The target was an ABM domain-containing protein from a Solirubrobacterales bacterium.

Target sequence: MAVGLRIKFEGGTQEQYDALHSHMGVDQNPPQGLIFHSAGPIEGGWGVIDFWQSREAFDRFVQSRLQPALQELGDRTMQTPPDVREFPVHNITKP

Starting nanobody, numbered sequentially along the chain: EVQLVESGGGVVQPGGSLRLSCVASRIDFKNRAMAWYRQTPGNQRDWLATIITPDNKKYADSVKGRFTVSRDNAKNTVYLQMNSLRPEDTALYYCRDFLTGYWGQGTLVTVSS

Structure prediction before any mutation:
Amino acid sequence: MAVGLRIKFEGGTQEQYDALHSHMGVDQNPPQGLIFHSAGPIEGGWGVIDFWQSREAFDRFVQSRLQPALQELGDRTMQTPPDVREFPVHNITKP
Amino acid sequence: EVQLVESGGGVVQPGGSLRLSCVASRIDFKNRAMAWYRQTPGNQRDWLATIITPDNKKYADSVKGRFTVSRDNAKNTVYLQMNSLRPEDTALYYCRDFLTGYWGQGTLVTVSS
């Protein structure tokens, strides 16, 4: 079952997101199972809306790529956990 | 599926100490960043501490100097050592997987004279 993820980094900044995103090279090497990734500023921080082929695909990306990047970047990226809210995807319409 | 189980909560007098434990299963715990939160009735969960590595720990200002987060990778466990406890530390304490958002069910700490 495909899933949507609403992710909020309270107090997160563009600079922190850009450091993490570019370190992982997601645009050049999209993770297995990623359907769509979007990120931008929101009230109170930084927002990410993702769609994944499964929750397990997201969890594998976290373990194999995101977690090492977090460790390597240290204080250059977000230091408090994001709010992560999952929903099942009933439908996706693409242009 | 990640499972997180907190323990070590209880009743303690002001100025006392407690050590909370959070046992994680079904993840590669060794490099997994973890966090502690607490919640009082009617409020959102408040972030307390993050441990990314043994040398990369962060604390909320409200607990800095009194609480220490640590981990034992052999036991798949993260700890919160709470010293100099105050009545306002009374709360349900949760551990959390930093990035995926999986939560434990919490352990209650009550600080009262």

All structures and effects on binding below are computed estimates, and none was measured.

The first mutant, Lys58Asn, replaced a CDR2 lysine that formed a salt bridge with target Asp75 and lay against target Gln79. The binder's predicted hold on the target was stronger, and this mutant became the baseline. Asn58 gave up the salt bridge but added a hydrogen bond to Gln79. A short amide paired with a glutamine may have been worth more than an exposed charge pair on a flexible side chain.

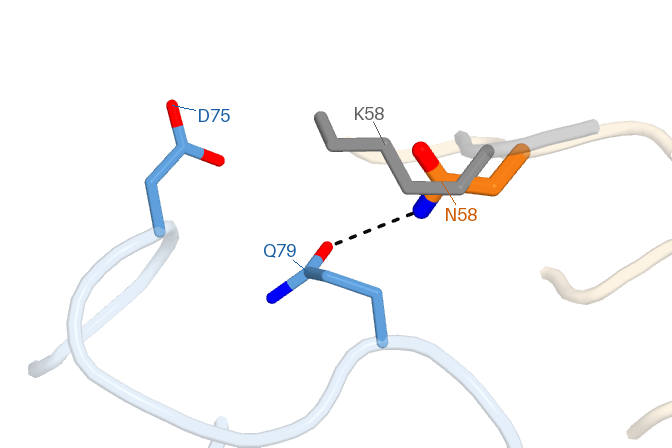
Binder replacement Lys58Asn near target Asp75 and Gln79, with the old side chain gray, the new one orange and target residues blue. Each close-up shows one of several predicted models, with close polar atoms joined by dashes; the text goes by what most predictions agree on, which may be fewer bonds.

Thr53Gly removed a CDR2 side chain that rested on target Gln71. The modelled interface was about as good as that of the baseline, which was kept. Gly53 had no steady contact, but binder Ile52 gained a backbone hydrogen bond to Gln71 and packing on target Gln79, while binder Asp28 gained a backbone hydrogen bond to target Gln63. These gains may have offset the loss.

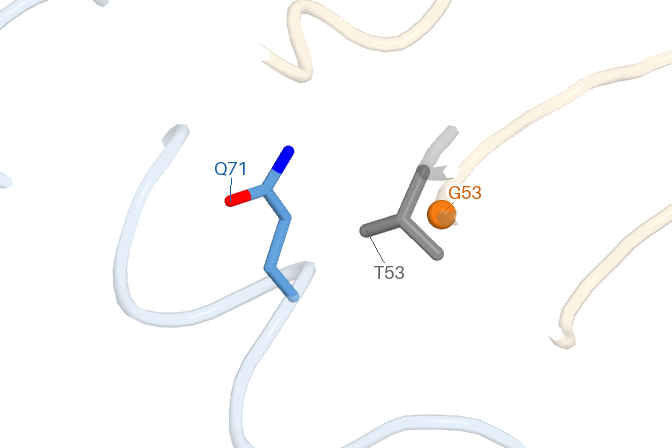
Thr53Gly beside target Gln71.

Arg32Lys/Pro54Ala/Asn58Lys changed CDR1 Arg32, hydrogen-bonded to target Gln63, along with two CDR2 residues: Pro54, which had no steady contact, and Asn58, bonded to target Gln79. The predicted outcome was a large loss of affinity, and the mutant was dropped. Lys32 only grazed Gln63 and Gln67, Ala54 stayed clear of the target, and Lys58 met Gln79 without a hydrogen bond. Bonds from binder Asn31 to target Gln67 and from binder Tyr102 to target Arg55 also disappeared. The thinner polar network was a plausible cause, but no single replacement could be blamed.

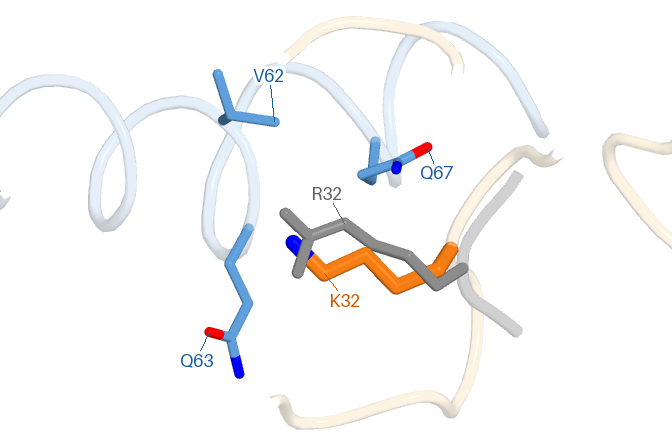
Arg32Lys near target Val62, Gln63 and Gln67.

Gly101Leu added a side chain to a CDR3 residue that just brushed target Val84. With this replacement, predicted binding weakened sharply, and Gly101 was kept. No reliable binding arrangement emerged. The faint original contact did not explain the loss, though the loop may have needed glycine's small size or backbone freedom.

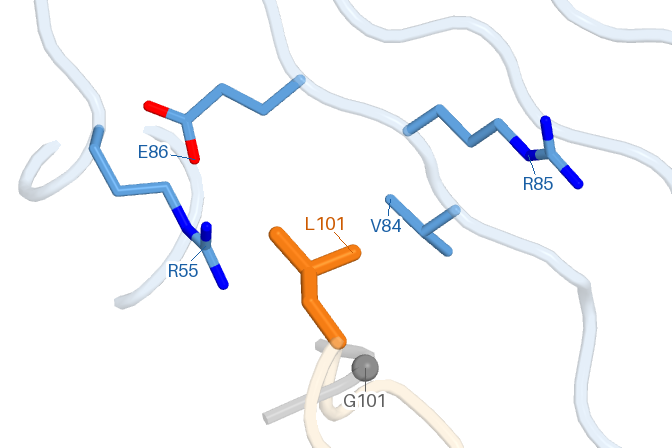
Gly101Leu near target Arg55, Val84, Arg85 and Glu86.

Ala33Val/Ile52Thr/Phe98Asn altered all three CDRs. Ala33 made a backbone hydrogen bond to target Gln67, Ile52 packed against target Leu70 and Gln71, and Phe98 lay against Leu70 and the target loop from Met78 to Pro82. The change was predicted to hurt binding badly and was discarded. The complex could not be modelled with confidence. Two hydrophobic side chains had become smaller and polar, which probably cost packing, although the individual effects were not separable here.

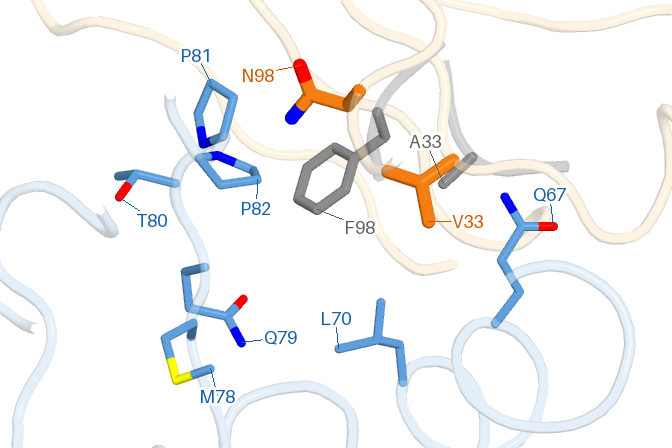
Phe98Asn and Ala33Val with target Gln67, Leu70 and Met78 to Pro82.

Phe98Asn was next made alone, replacing the CDR3 ring that spanned target Leu70 and Met78 to Pro82. The binder's predicted hold was far weaker, so Phe98 stayed. Again there was no dependable placement on the target. A small amide presumably could not cover this largely nonpolar patch, and this replacement would have sufficed to account for the preceding result.

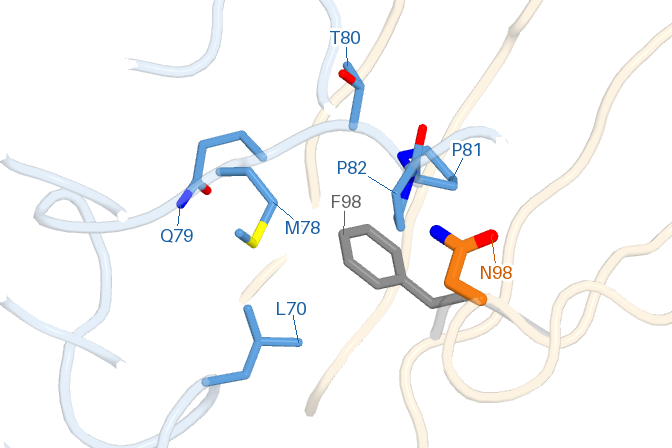
Phe98Asn, laid onto the earlier design's pose, with target Leu70 and Met78 to Pro82.

Ala33Met lengthened the CDR1 residue whose backbone bonded to target Gln67. The modelled interface was much worse than the baseline's, and the mutant was set aside. Its position on the target was uncertain. A backbone bond does not require a particular side chain, so crowding was a likelier explanation, consistent with the earlier mutant containing Val33.

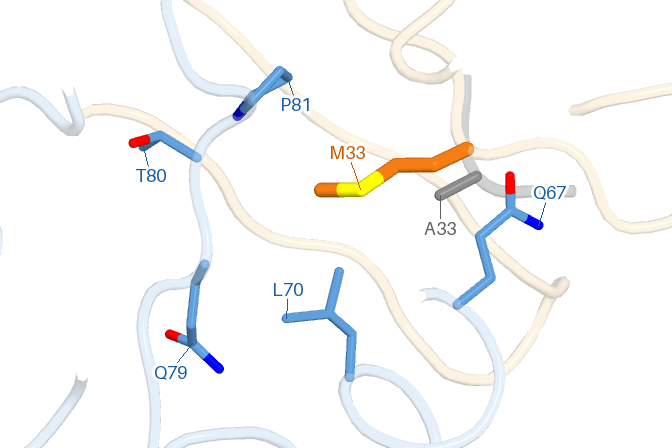
Ala33Met near target Gln67, Leu70, Gln79, Thr80 and Pro81.

Ile52Val/Thr100Glu/Tyr102Asn shortened the CDR2 residue on target Leu70 and Gln71 and changed two CDR3 residues. Thr100 touched target Val62 and bonded through the backbone to target Arg55, while Tyr102 both packed against and hydrogen-bonded to Arg55 and Asp59. A large loss of affinity was predicted, and the baseline stood. No convincing complex formed. Losing the tyrosine ring, placing a charge beside Val62 and trimming Ile52 could each have contributed.

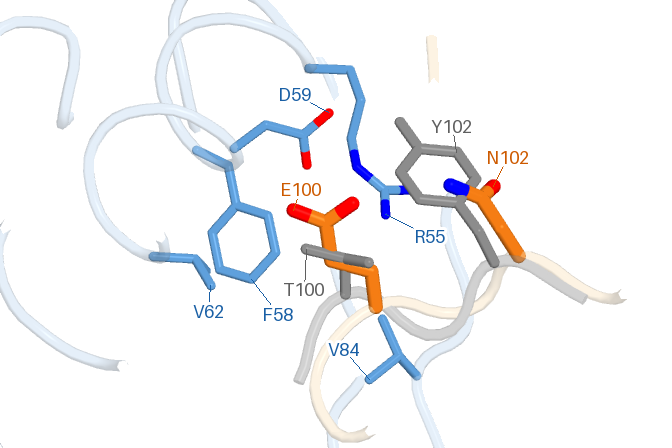
Thr100Glu and Tyr102Asn, laid onto the earlier design's pose, with target Arg55, Phe58, Asp59, Val62 and Val84.

Arg96Leu replaced a CDR3 arginine that lay on target Pro81 and hydrogen-bonded to the backbone of target Pro82. With Arg96Leu, predicted binding improved, and the replacement joined Asn58 in the baseline. Leu96 kept the Pro81 contact without the hydrogen bond. Leucine probably suited the nonpolar proline ring while avoiding the cost of partly burying a charge.

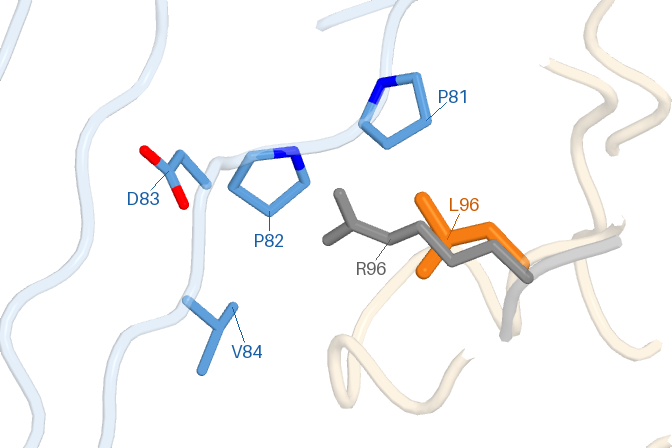
Arg96Leu beside target Pro81, Pro82, Asp83 and Val84.

Asn56Leu/Leu96Ile/Leu99Val changed CDR2 Asn56, which skimmed target Gly74 and Gln79, and two CDR3 leucines. Leu96 sat on target Pro81, and Leu99 fitted against target Val62, Leu66, Gln67 and Leu70. The combination was predicted to harm binding severely and was not retained. The binder's placement became unreliable. Both CDR3 positions remained hydrophobic, so shape may have mattered, since isoleucine and valine branch closer to the backbone than leucine. An effect of Leu56 could not be excluded.

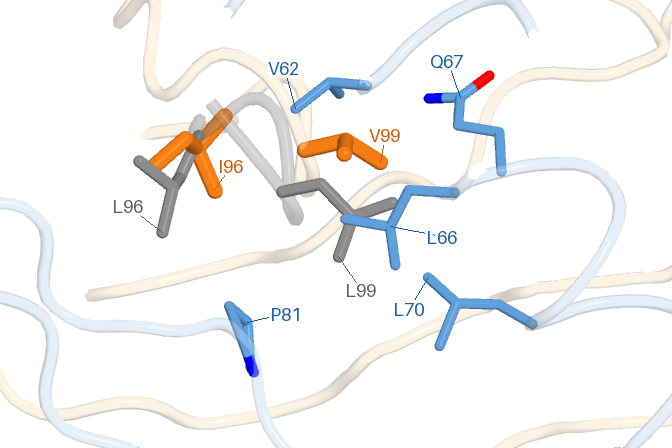
Leu99Val and Leu96Ile with target Val62, Leu66, Gln67, Leu70 and Pro81.

Lys30Asn/Thr53Gly/Pro54Ser involved Thr53, which rested on target Gln71, and CDR1 Lys30 and CDR2 Pro54, neither of which had a steady contact. In this mutant, the predicted hold on the target was stronger, and all three replacements entered the baseline. Gly53 only just reached Gln71, and Asn30 and Ser54 made no lasting contact, so the contacts did not explain the gain. Thr53Gly alone had been neutral on an earlier baseline, which hinted at a role for the other replacements or the combination, perhaps through loop conformation.

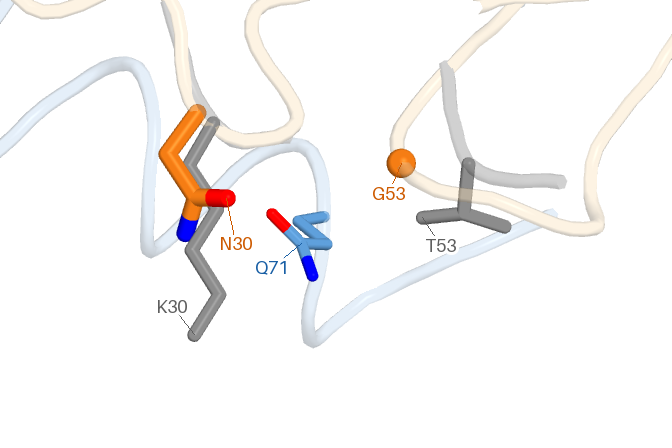
Thr53Gly and Lys30Asn, shown with target Gln71.

Phe98Ile put an aliphatic side chain in place of the CDR3 ring contacting target Leu70 and Gln79 to Pro82. The modelled interface was far poorer than the baseline's, and the replacement was rejected. No trustworthy arrangement was obtained. Hydrophobicity alone appeared insufficient here, and the flat, broad face of phenylalanine probably mattered.

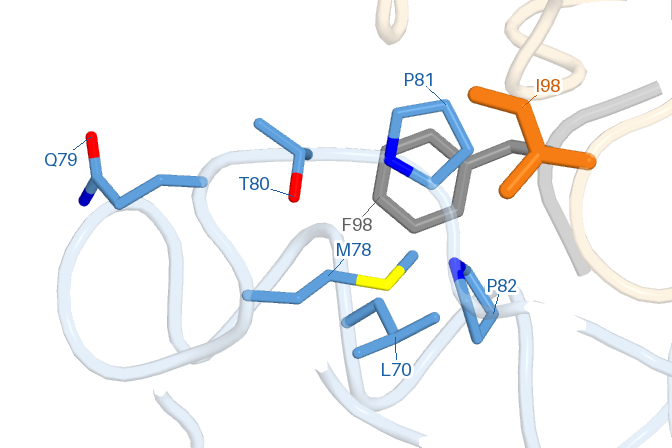
Phe98Ile with target Leu70 and Met78 to Pro82.

Asn31Thr/Gly53Asp/Thr100Val changed CDR1 Asn31, with its backbone bond to target Gln67, and CDR2 Gly53, at the edge of target Gln71. It also changed CDR3 Thr100, which met target Arg55 and Val62. The prediction was a steep loss of affinity, and none of the three was kept. The binding geometry was left unresolved. Valine resembles threonine in shape but lacks its hydroxyl, yet the added charge at binder position 53 or the branching at 31 could equally have been responsible.

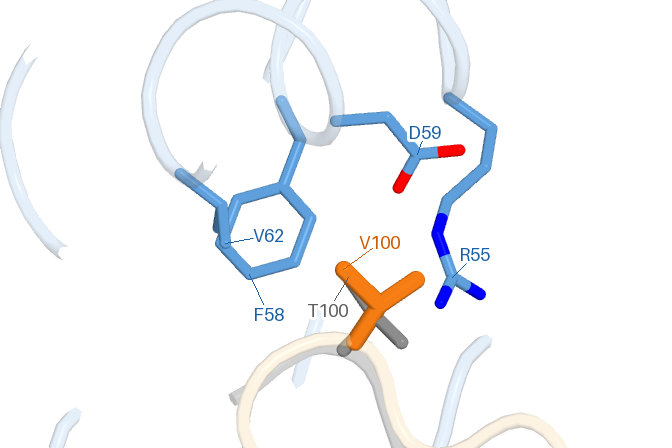
Thr100Val near target Arg55, Phe58, Asp59 and Val62.

Thr100Met lengthened only the CDR3 residue that touched target Val62 and made a backbone bond to target Arg55. With Thr100Met, predicted binding weakened greatly, and threonine was retained. Met100 preserved both contacts and reached target Asp59, and binder Trp47 and Leu99 gained packing on target Pro81 and Pro82, respectively. However, binder Tyr102 lost its bond to Arg55 and its packing on Asp59, and binder Arg32 lost its bond to target Gln63. The longer side chain seemed to shift the interface at the expense of these interactions.

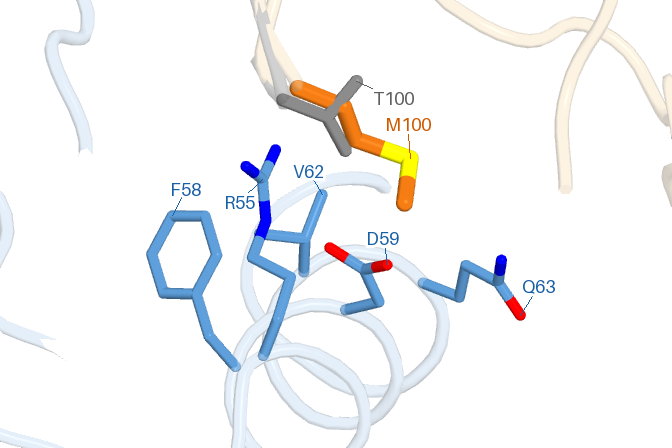
Thr100Met near target Arg55, Phe58, Asp59, Val62 and Gln63.

Leu99Trp enlarged the CDR3 residue seated against target Val62, Leu66, Gln67 and Leu70. The change was predicted to hurt binding heavily and was not carried forward. Trp99 reached target Phe9, Leu20 and Pro82 but no longer met Gln67, and binder Tyr102 lost its hydrogen bond to target Arg55. The indole may have been too bulky to fit without displacing its neighbours, despite its wider hydrophobic contact.

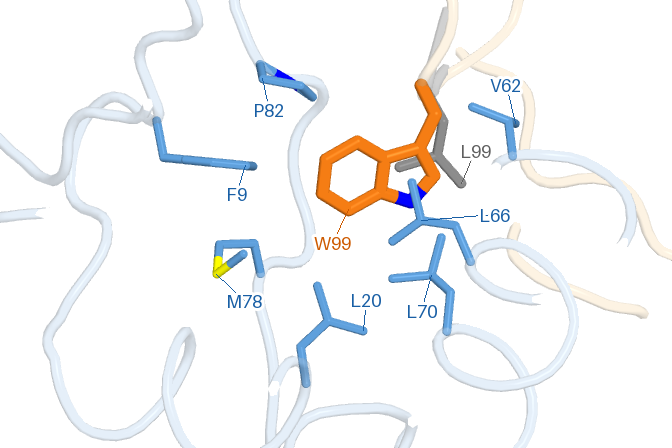
Leu99Trp among target Phe9, Leu20, Val62, Leu66, Leu70, Met78 and Pro82.

Asp28Glu extended a CDR1 side chain that made only glancing contact with target Gln63. The binder's predicted hold was essentially unchanged, and Asp28 remained in the baseline. Glu28 packed against Gln63 without forming a hydrogen bond. A peripheral contact with the same charge presumably added little.

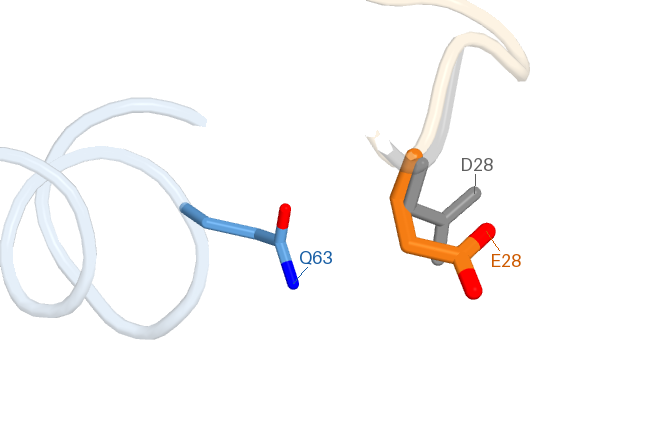
Asp28Glu beside target Gln63.

Asn58Gly/Phe98Met/Tyr102Lys replaced the CDR2 amide bonded to target Gln79 and both CDR3 aromatics: Phe98, on target Leu70 and Gln79 to Pro82, and Tyr102, on target Arg55 and Asp59. The modelled interface fell far below the baseline's, and the mutant was discarded. No credible docking was found. Methionine lacked the ring shape, glycine lacked the amide, and lysine could have been repelled by Arg55 even if attracted to Asp59. Their shares of the loss were unknown.

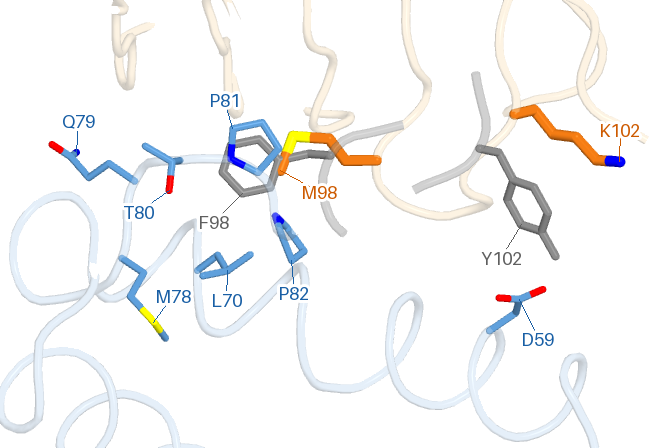
Phe98Met and Tyr102Lys with target Asp59, Leu70 and Met78 to Pro82.

Arg32Lys, now alone, kept the positive charge of the CDR1 residue hydrogen-bonded to target Gln63. The predicted outcome was a large loss of affinity, so Arg32 stayed. Lys32 lost that bond and merely brushed target Gln67, while binder Ile52 lost contact with target Gln79. The reach and hydrogen-bonding geometry of the guanidinium group apparently mattered more than charge, which may also help explain the earlier triple mutant containing Lys32.

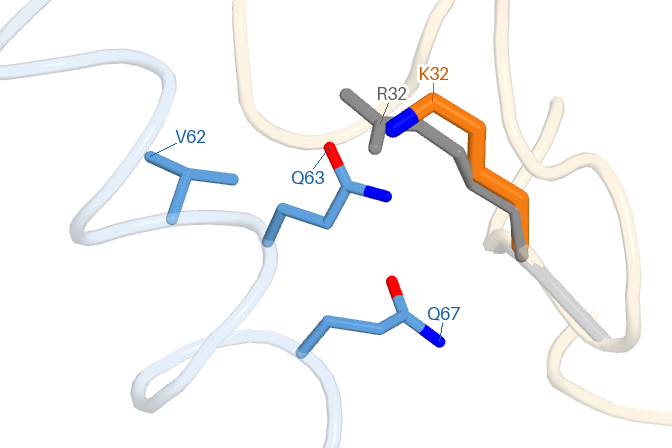
Arg32Lys with target Val62, Gln63 and Gln67.

Phe98Tyr added a hydroxyl to the CDR3 ring lying on target Leu70 and Gln79 to Pro82. With Phe98Tyr, predicted binding weakened substantially, and phenylalanine was kept. Tyr98 retained most of the packing and hydrogen-bonded to the backbone of target Met78 and Thr80. However, it no longer met Gln79, which also lost its hydrogen bonds with binder Thr50 and Asn56 and its packing with binder Ile52. Accommodating the hydroxyl probably disturbed the fit between this target loop and CDR2.

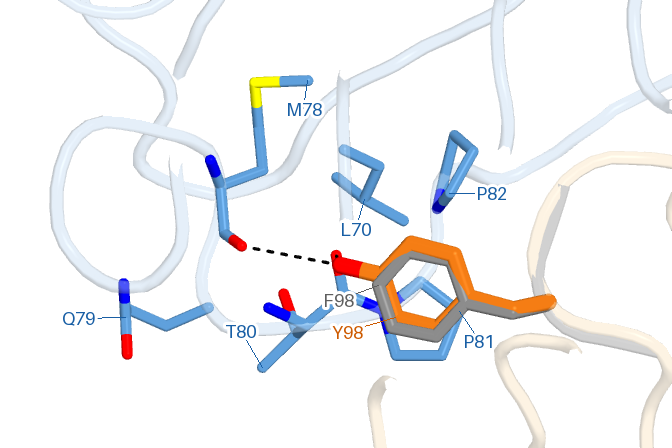
Phe98Tyr with target Leu70 and Met78 to Pro82.

The best design overall carried Lys30Asn/Thr53Gly/Pro54Ser/Lys58Asn/Arg96Leu. It was predicted to bind far better than the starting nanobody, with a confidently modelled interface.

Final sequence: EVQLVESGGGVVQPGGSLRLSCVASRIDFNNRAMAWYRQTPGNQRDWLATIIGSDNKNYADSVKGRFTVSRDNAKNTVYLQMNSLRPEDTALYYCLDFLTGYWGQGTLVTVSS

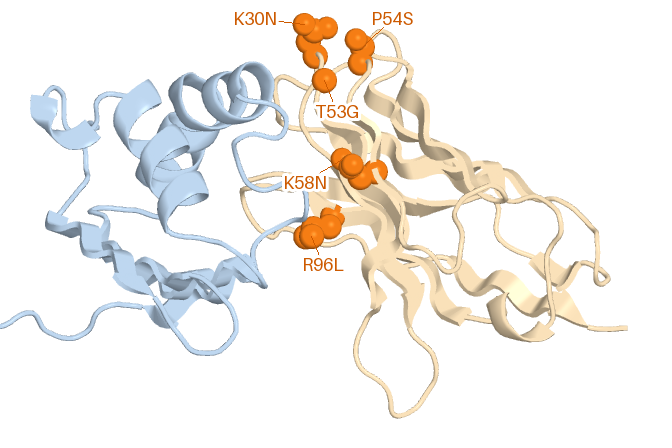
The whole final complex, with the target pale blue, the binder pale orange and side chains that differ from the start as orange spheres.

The predictions favored a closely fitted hydrophobic centre between the target's helical surface and its Gln79 to Pro82 loop. This meant binder Phe98 across Leu70 and the loop, Leu99 against Val62, Leu66 and Leu70, and leucine rather than arginine at position 96 on Pro81. Binder Ala35, Tyr37, Trp47 and Ile52 supplied the surrounding packing.

Around that centre, the predictions favored specific polar partners: binder Arg32 for target Gln63, a short amide at 58 for Gln79 alongside Thr50 and Asn56, and Tyr102 for Arg55 and Asp59, although Tyr102 was never replaced alone. Binder Asn31 and Ala33 held target Gln67 through backbone bonds, as Thr100 held Arg55. Binder positions 28, 30, 53 and 54 accepted some variation. The predictions argued against extra bulk at 33, 99, 100 and 101, against lysine at 32, against every alternative tried at 98, and against new contacts gained at the expense of established hydrogen bonds to target Arg55, Gln63 and Gln79.